Edits to an antibody Fv against a bacterial histidine kinase

The binder covered a mostly helical surface of a bacterial histidine kinase, where aromatic and aliphatic side chains lay among charged and polar ones. The target sequence, which may represent a single domain, was: MKEQPNLNYIKELAGDDIDFENRFIAIVKEEFPVEKDTYVGYIEQELPRAASEIVHKLKHKFNILSMEGAYKFAVTYEERLREGNTEMDMDFRKILETIETYLKTI

The starting Fv comprised these heavy-chain (HC) and light-chain (LC) variable domains: VH: QVQLVQSGAEVKKPGASVKVSCKASGYTDNYYIFNWMRQAPGQGLEWMGWILVYIGAGKYADKFQGRVTFTLDTSISTAYMELSRLRSDDTAVYYCARSELFGRELDYWGQGTLVTVSS VL: DVVMTQSPLSLPVTLGQPASISCRSSQSLLSSYFGNYLHWYLQKPGQSPQLLIYKVSNRFSGVPDRFSGSGSGTDFTLKISRVEAEDVGVYYCMQSLGLRWTFGQGTKLEIK

The two are predicted to dock like this:
Amino acid sequence: MKEQPNLNYIKELAGDDIDFENRFIAIVKEEFPVEKDTYVGYIEQELPRAASEIVHKLKHKFNILSMEGAYKFAVTYEERLREGNTEMDMDFRKILETIETYLKTI
Amino acid sequence: QVQLVQSGAEVKKPGASVKVSCKASGYTDNYYIFNWMRQAPGQGLEWMGWILVYIGAGKYADKFQGRVTFTLDTSISTAYMELSRLRSDDTAVYYCARSELFGRELDYWGQGTLVTVSS
Amino acid sequence: DVVMTQSPLSLPVTLGQPASISCRSSQSLLSSYFGNYLHWYLQKPGQSPQLLIYKVSNRFSGVPDRFSGSGSGTDFTLKISRVEAEDVGVYYCMQSLGLRWTFGQGTKLEIK
């Protein structure tokens, strides 16, 4: 079964505090597109070490969206990028596109 | 390595306020939670609440609601706990501790700050 | 709030013998997605508390393997296979499910 983003983590943390939940979601929705575009920009500029710093931020959003598999993938990719290796870029972008589509529905 | 250093001991009179600082070093991002606990002499640990750095918001234990305020100064990586309208049973060692947002265990603790409230 | 109840509250132990501490919660600590949010801390005399075990059974860095944790839902146990002099102190369980976190009352372990 293919992993999908969801709000389970945010909802369990927030409990019945809907204002806390909405504030958390709003910040994620605001930051993710900027981080995605920054990542793509660094890859296109052939700056894998700079890209690794953005992947570090993005992997936390994978956890926030309950994507444990994507998080583990990103941990590995972050290390590969520190070594100059961008071979995982295509699969990483697929994760980013899945999240982008999801965030538009919420 | 994360390290938490708290401000020094305080002696206060009933009715005053106290503000304890907790300076963190070794951060790599802002997905941390600062927790505040206290421990009265000879007593167990009592959770006072937390503040999530990422969103600048958190929760206070019901017992302290209306008397405690948590604030952050992210420019110097410091969290603050202010407790107002002090009374003698607020005498305790006050601890800060951090947790990562996702694990929620208190992995690093400050050294503690003794606050003594006496007339 | 979730009430955390430890037993025993006082635990005298002979050096080299096993010790066991129970922690019960007033409601399940099991996340539908992330496991049980139950942690154990040790406060040695004159020191700040320190993390021993997180999420029921994971030893924190530097914690000896004579410490182990188990349980699920509402019932949790910390075990020390062979108590050493350095294990003296007060043991706390803590739950961190959701917005409001709570500690147990503490269990004072001492050498008799």
């Amino acid at each position: 079964m293919k992993e999908q983003p969801n709000l389970n983590y945010i909802k369990e943390l927030a409990g019945d505090d809907i204002d806390f939940e909405n504030r958390f979601i709003a910040i994620v929705k605001e930051e993710f597109p900027v981080e995605k575009d920054t990542y793509v920009g660094y890859i296109e500029q052939e700056l894998p070490r700079a890209a690794s710093e953005i992947v570090h931020k993005l992997k936390h959003k994978f956890n926030i969206l309950s994507m444990e598999g994507a998080y583990k993938f990103a941990v590995t990719y972050e290390e590969r990028l520190r070594e100059g290796n961008t071979e995982m870029d295509m699969d990483f972008r697929k994760i980013l596109e899945t999240i982008e589509t999801y965030l538009k529905t919420i | 390595q994360v390290q938490l250093v708290q401000s020094g001991a305080e002696v206060k009179k009933p009715g005053a306020s106290v503000k304890v600082s907790c300076k963190a070093s070794g951060y790599t991002d802002n997905y941390y939670i600062f927790n505040w606990m206290r421990q009265a002499p000879g007593q167990g640990l009592e959770w006072m609440g937390w503040i999530l750095v990422y969103i600048g918001a958190g929760k206070y234990a019901d017992k302290f609601q209306g008397r405690v305020t948590f604030t952050l100064d992210t420019s110097i990586s410091t969290a603050y706990m202010e407790l107002s309208r002090l009374r003698s049973d607020d005498t305790a060692v006050y601890y800060c501790a951090r947790s990562e947002l996702f694990g929620r265990e208190l992995d690093y603790w400050g050294q503690g700050t003794l606050v003594t409230v006496s007339s | 709030d979730v009430v955390m109840t430890q037993s025993p509250l006082s635990l005298p132990v002979t050096l080299g013998q096993p010790a066991s501490i129970s922690c019960r919660s007033s409601q399940s600590l099991l996340s539908s997605y992330f496991g049980n949010y139950l942690h154990w801390y040790l406060q040695k005399p004159g020191q700040s508390p320190q993390l021993l075990i997180y999420k029921v059974s994971n030893r924190f860095s530097g914690v000896p393997d004579r410490f182990s944790g188990s349980g699920s839902g509402t019932d949790f146990t910390l075990k020390i296979s062979r108590v050493e002099a350095e294990d003296v102190g007060v043991y706390y369980c803590m739950q961190s499910l959701g917005l409001r976190w709570t500690f147990g009352q503490g269990t004072k372990l001492e050498i008799k």

All structures and outcomes were computed predictions, and none was measured in the laboratory. Numbering is sequential along each chain, and residues without an HC or LC label belong to the target.

Round 1. HC Arg104Tyr replaced a CDR-H3 arginine that rested against target Tyr9 and Leu13. The binder carrying this edit was predicted to match the running best, then the starting design, which was retained. The tyrosine packed against and hydrogen-bonded to Tyr9 but left Leu13, while HC Leu101 lost Phe24. These changes may have offset one another.

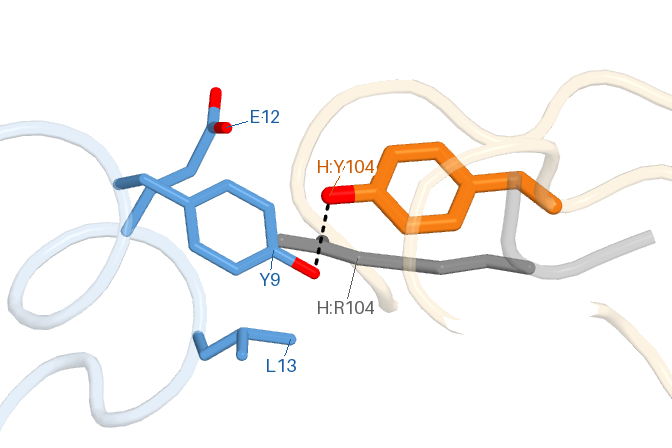
HC Arg104Tyr, with the old side chain in gray, the new one in orange, and target Tyr9, Glu12 and Leu13 in blue. Only one of the repeated predictions is pictured each time, with dashes for its possible hydrogen bonds; the text counts only contacts that most of the models share.

Round 2. HC Tyr54Asn removed a CDR-H2 tyrosine that lay against target Phe24, Ile27 and Glu31 and hydrogen-bonded to Glu31 and Lys61. Binding was expected to hold, and the edit was not kept. Asparagine only grazed Ile27 and Glu31. New contacts elsewhere, including a hydrogen bond from HC Tyr31 to Glu31, may have compensated.

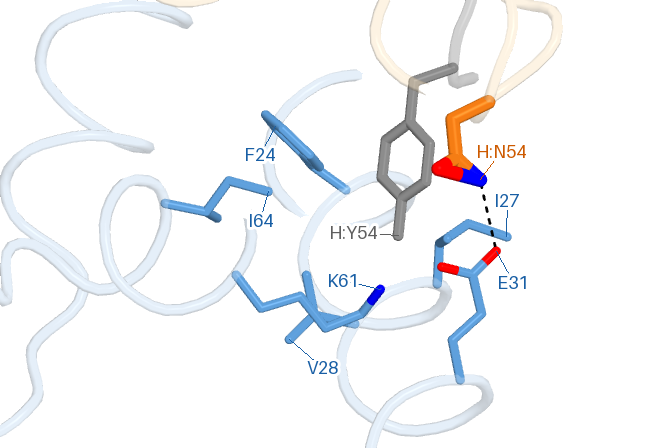
HC Tyr54Asn with target Phe24, Ile27, Glu31 and Lys61.

Round 3. HC Gly56Leu added a side chain at a CDR-H2 position in marginal contact with target Arg23. The edit was judged neutral for predicted binding, and glycine stayed. Leucine engaged Arg23 no more closely, suggesting that its added hydrophobic surface found little to cover.

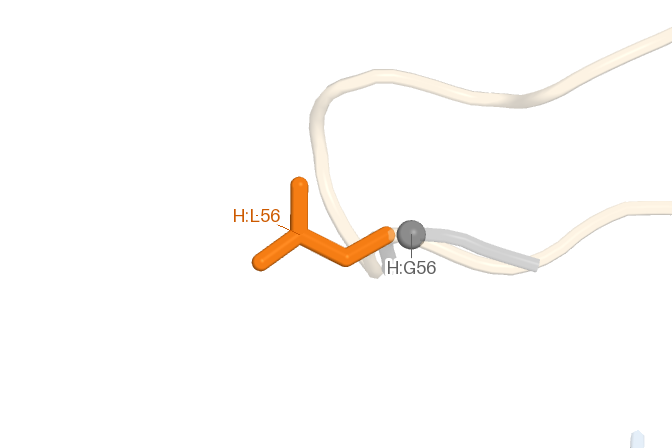
HC Gly56Leu, with no target residue near enough to be drawn.

Round 4. LC Tyr33Met exchanged a CDR-L1 ring that sat against target Ser66 for a flexible thioether. Modelled binding improved, and the variant became the running best. Methionine kept Ser66 and also reached Glu68, while HC Ala57 met Arg23. An unbranched side chain may have followed this edge of the site more easily than a rigid ring.

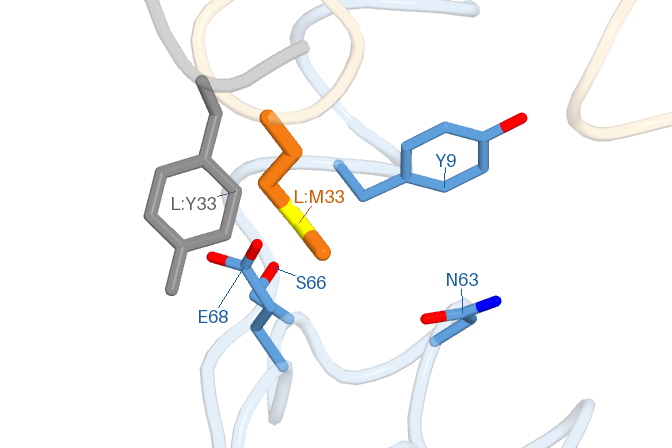
LC Tyr33Met with target Tyr9, Asn63, Ser66 and Glu68, the previous binder overlaid on the new pose.

Round 5. LC Asn36Thr altered a CDR-L1 residue that had no stable contact with the target. The variant was computed to perform on par with the running best and was set aside. Threonine likewise stayed clear of the target, consistent with the lack of effect, although HC Trp50 picked up Leu13.

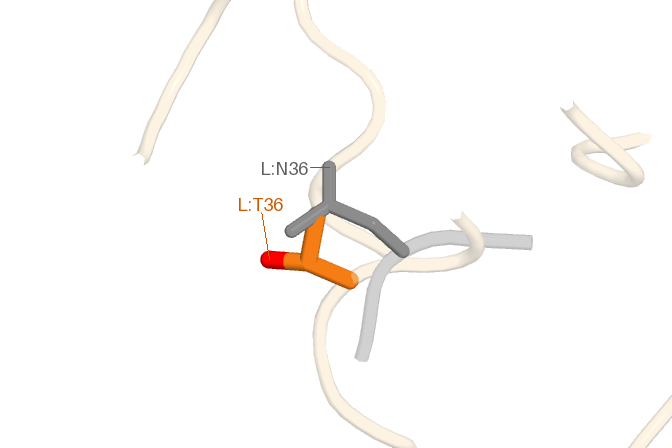
LC Asn36Thr, with no target residue within drawing distance.

Round 6. LC Ser31Arg lengthened a CDR-L1 residue that, in the running best, only brushed target Glu12. This binder was predicted to equal the running best, so serine remained. Arginine lay along Glu12 and formed a salt bridge, and HC Lys59 engaged Ala14. However, LC Ser32 lost its hydrogen bonds to Glu12, so one polar interaction may simply have replaced another.

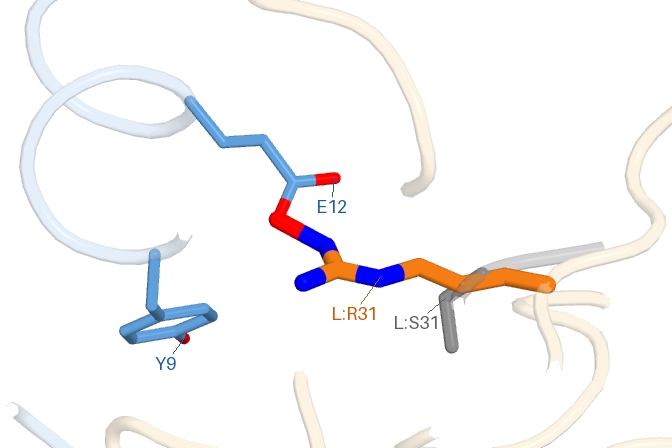
LC Ser31Arg with target Tyr9 and Glu12, the previous binder overlaid on the new pose.

Round 7. HC Tyr54Arg put a positive charge in place of the tyrosine that contacted target Phe24, Ile27, Glu31 and Lys61. Binding was expected to fall, and the edit was dropped. Arginine retained Ile27 and formed a salt bridge with Glu31, but lost Phe24 and Lys61. Because asparagine had been tolerated, loss of the ring alone was an unlikely cause. A long cation may have been poorly suited to a site beside Lys61 and hydrophobic residues.

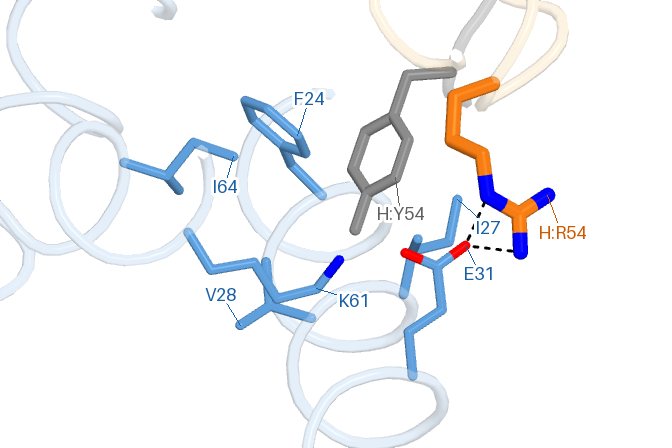
HC Tyr54Arg with target Phe24, Ile27, Glu31 and Lys61.

Round 8. HC Arg104Lys kept the charge of a CDR-H3 residue that now hydrogen-bonded to target Tyr9. Predicted binding remained about the same, and arginine was retained. Lysine made only glancing contact with Tyr9 and Leu13, while LC Ser31 took over from LC Ser32 in bonding to Glu12. The arginine's bond to Tyr9 therefore appeared dispensable.

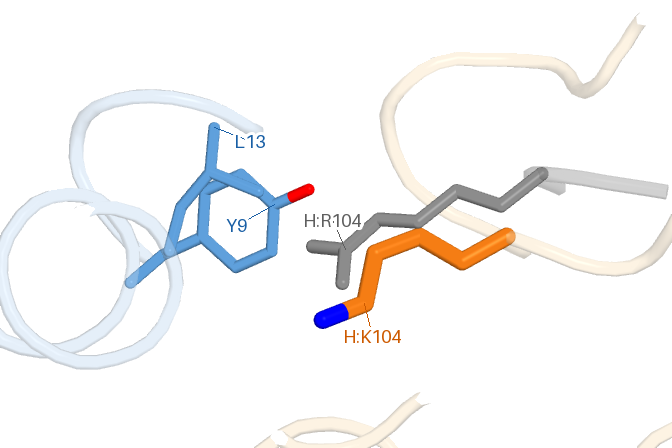
HC Arg104Lys with target Tyr9 and Leu13.

Round 9. LC Phe34Gly deleted a CDR-L1 side chain that leaned on target Tyr9 and Asn63. The edit made little difference to computed binding and was not carried forward. Glycine had no lasting target contact, and LC Met33 lost Glu68. A new salt bridge from HC Arg104 to Glu12, with added CDR-H2 packing on Leu13 and Phe20, may have balanced these losses.

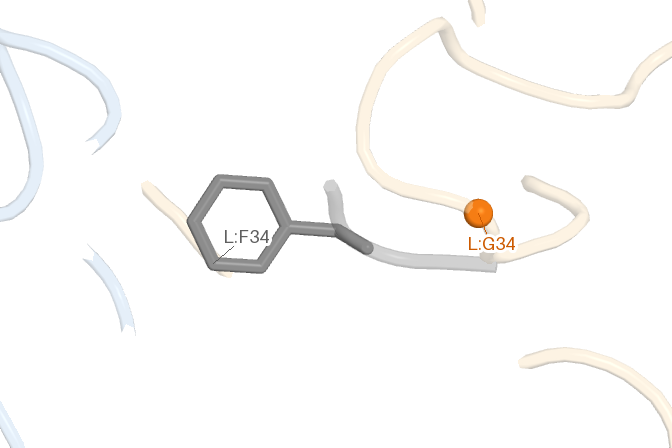
LC Phe34Gly, the previous binder overlaid on the new pose, with no target residue close enough to appear.

Round 10. HC Tyr31Phe removed the hydroxyl from a CDR-H1 residue that packed against target His60 and Ile64 and hydrogen-bonded to Lys61. In the prediction, the variant performed as well as the running best, which stayed in place. Phenylalanine preserved the packing without the bond to Lys61, implying that the hydroxyl contributed little.

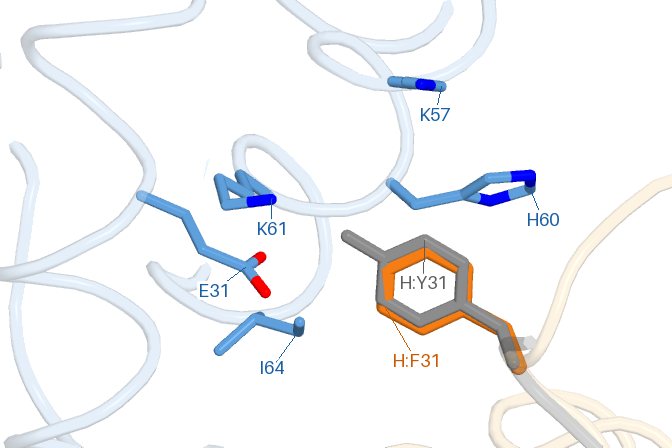
HC Tyr31Phe with target His60, Lys61 and Ile64.

Round 11. HC Trp50Tyr reduced the size of a CDR-H2 aromatic residue lying against target Phe20. The resulting binder matched the running best in modelled binding and was not adopted. Tyrosine only skimmed Leu13 and Phe20. New hydrogen bonds from the HC Gly56 backbone to Arg23 and from HC Lys59 to the Ala14 backbone may have made up for the looser fit.

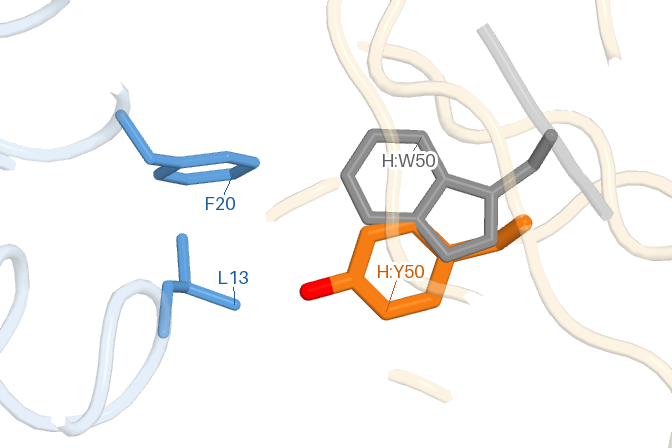
HC Trp50Tyr with target Leu13 and Phe20.

Round 12. LC Ser31Asn placed an amide where serine scarcely reached target Glu12. Binding was expected to rise, and the edit joined LC Tyr33Met in the running best. Asparagine hydrogen-bonded to Glu12 as LC Ser32 released it, HC Ala57 met Phe20, and HC Lys59 engaged Ala14. Those shifts at other positions had also accompanied arginine in round 6, without benefit. The advantage may thus have come from holding Glu12 with a shorter, less mobile side chain.

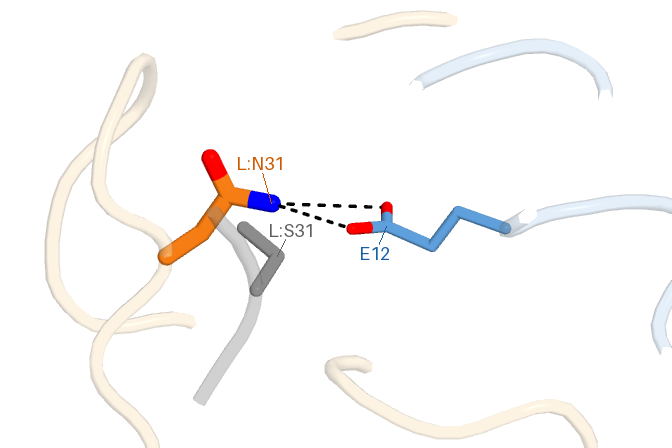
LC Ser31Asn with target Glu12.

Round 13. HC Trp50Tyr was tested on the updated running best, in which tryptophan contacted both target Leu13 and Phe20. The edit was neutral for predicted binding, and tryptophan stayed. Tyrosine again touched these residues only lightly, this time with no gains elsewhere. Close packing here seemed unnecessary, which weakened the case for compensation in round 11.

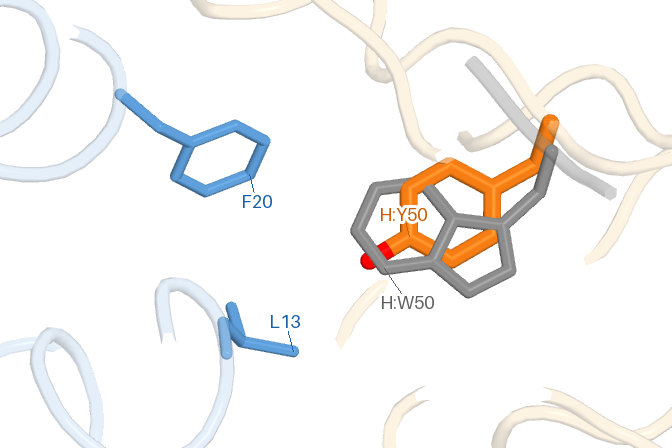
HC Trp50Tyr beside target Leu13 and Phe20.

Round 14. HC Phe102Trp enlarged a CDR-H3 ring seated among target Tyr9, His60, Asn63 and Ile64. Computed binding deteriorated, and phenylalanine was kept. Tryptophan reached the same residues, so its own contacts did not explain the decline. The larger ring may have crowded the site, as LC Phe34 lost its contact with Asn63.

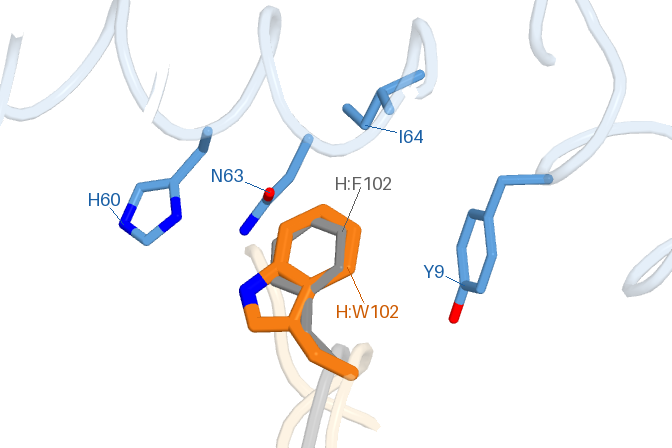
HC Phe102Trp with target Tyr9, His60, Asn63 and Ile64.

Round 15. HC Tyr31Leu substituted an aliphatic side chain for the ring that rested on target His60 and Ile64 and bonded to Lys61. The variant was predicted to perform level with the running best and was not retained. Leucine contacted only His60, and HC Tyr54 also lost its bond to Lys61. A nonpolar contact with His60 was apparently sufficient.

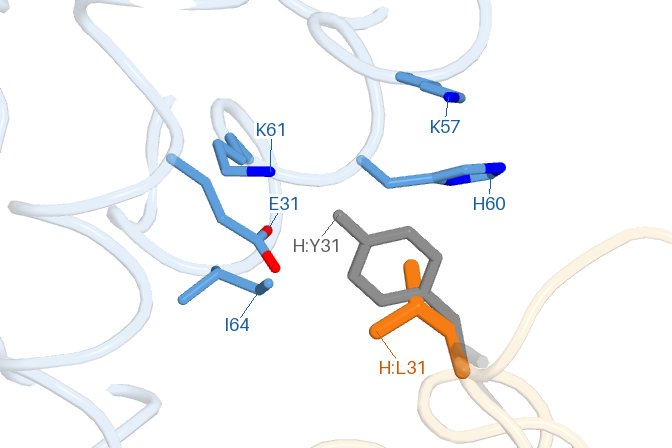
HC Tyr31Leu with target His60, Lys61 and Ile64.

Round 16. HC Tyr31His replaced the same tyrosine, still in contact with target His60, Lys61 and Ile64, with a smaller, more polar ring. This binder was predicted to underperform the running best and was discarded. Histidine, like leucine, kept only His60, so contacts alone did not distinguish them. Its polarity may have been less compatible with the neighbouring Ile64 and Lys61.

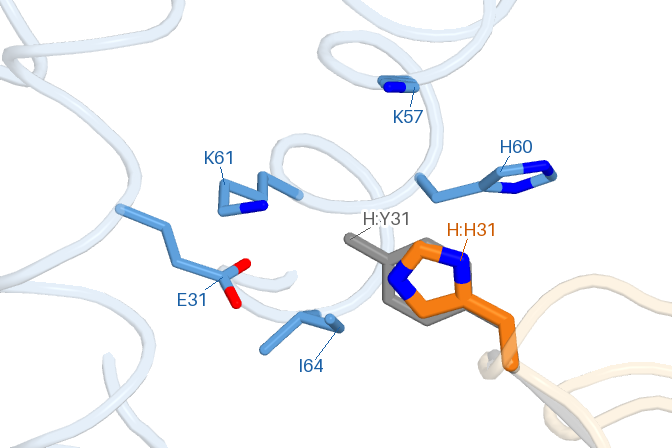
HC Tyr31His with target His60, Lys61 and Ile64.

Round 17. HC Ile33Phe enlarged a CDR-H1 residue that made no persistent target contact. Binding was expected to increase, and the variant became the running best. Phenylalanine reached target Leu13 while the other contacts were preserved. The ring probably bridged a gap that isoleucine could not, burying more hydrophobic surface.

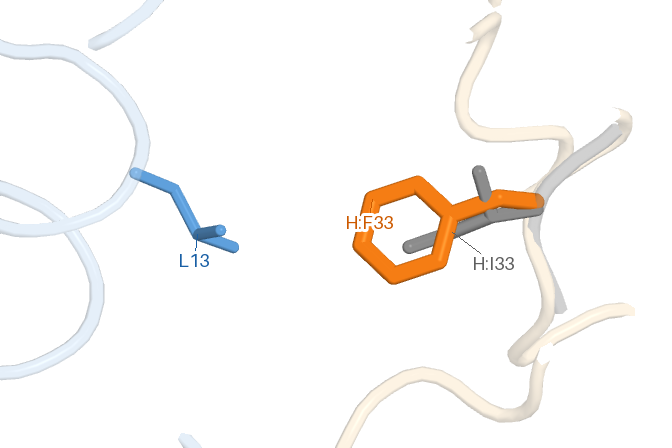
HC Ile33Phe with target Leu13.

Round 18. HC Phe102Val shortened the CDR-H3 side chain that lay among target Tyr9, His60, Asn63 and Ile64. The edit was a loss for predicted binding and was rejected. Valine retained only Asn63, while HC Arg104 lost Tyr9 and LC Met33 lost Asn63. It was probably too small to fill the site, and new contacts from HC Asp29 to His56 and His60 did not make up the difference.

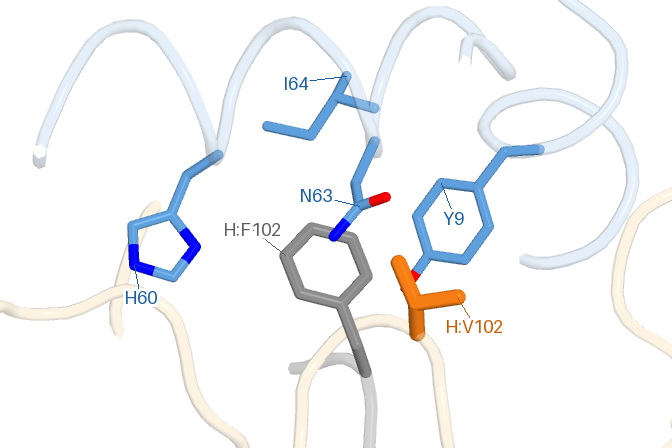
HC Phe102Val with target Tyr9, His60, Asn63 and Ile64.

The best design overall combined LC Tyr33Met, LC Ser31Asn and HC Ile33Phe. It ranked far above the start in predicted binding, and its interface was modelled with confidence. Its sequence was: VH: QVQLVQSGAEVKKPGASVKVSCKASGYTDNYYFFNWMRQAPGQGLEWMGWILVYIGAGKYADKFQGRVTFTLDTSISTAYMELSRLRSDDTAVYYCARSELFGRELDYWGQGTLVTVSS VL: DVVMTQSPLSLPVTLGQPASISCRSSQSLLNSMFGNYLHWYLQKPGQSPQLLIYKVSNRFSGVPDRFSGSGSGTDFTLKISRVEAEDVGVYYCMQSLGLRWTFGQGTKLEIK

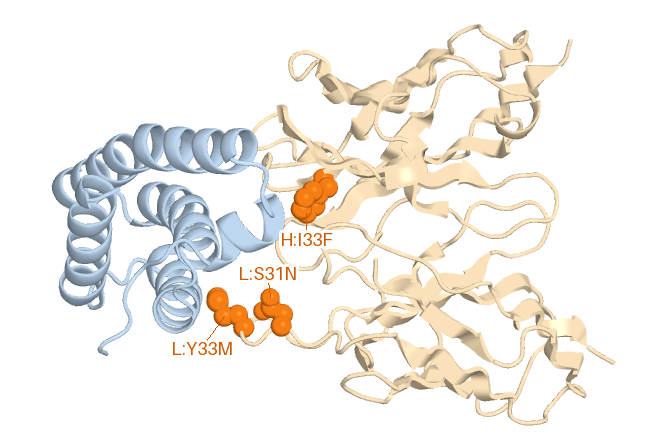
The final complex, with the target in pale blue, the binder in pale orange, and side chains that differ from the start as orange spheres.

The predictions favored hydrophobic side chains of well-matched size against this target. Phenylalanine was preferred at HC 102, among target Tyr9, His60, Asn63 and Ile64, and at HC 33, where it reached Leu13. In CDR-L1, they favored a flexible methionine at LC 33 against Ser66 and Glu68, and a short amide at LC 31 bonded to Glu12. HC 31 accepted tyrosine, phenylalanine or leucine against His60. HC Leu52, HC Ile55 and HC Leu101 supplied further packing, and HC Lys59 paired with Asp17, but these positions were not varied.

The predictions disfavored tryptophan or valine at HC 102, histidine at HC 31 and arginine at HC 54, although asparagine was tolerated there. The substitutions tested singly at HC 50, HC 56, HC 104, LC 34 and LC 36 had little effect. Introducing arginine opposite Glu12 or Glu31 produced salt bridges without improving predicted binding, suggesting that fit mattered more on this surface than added charge.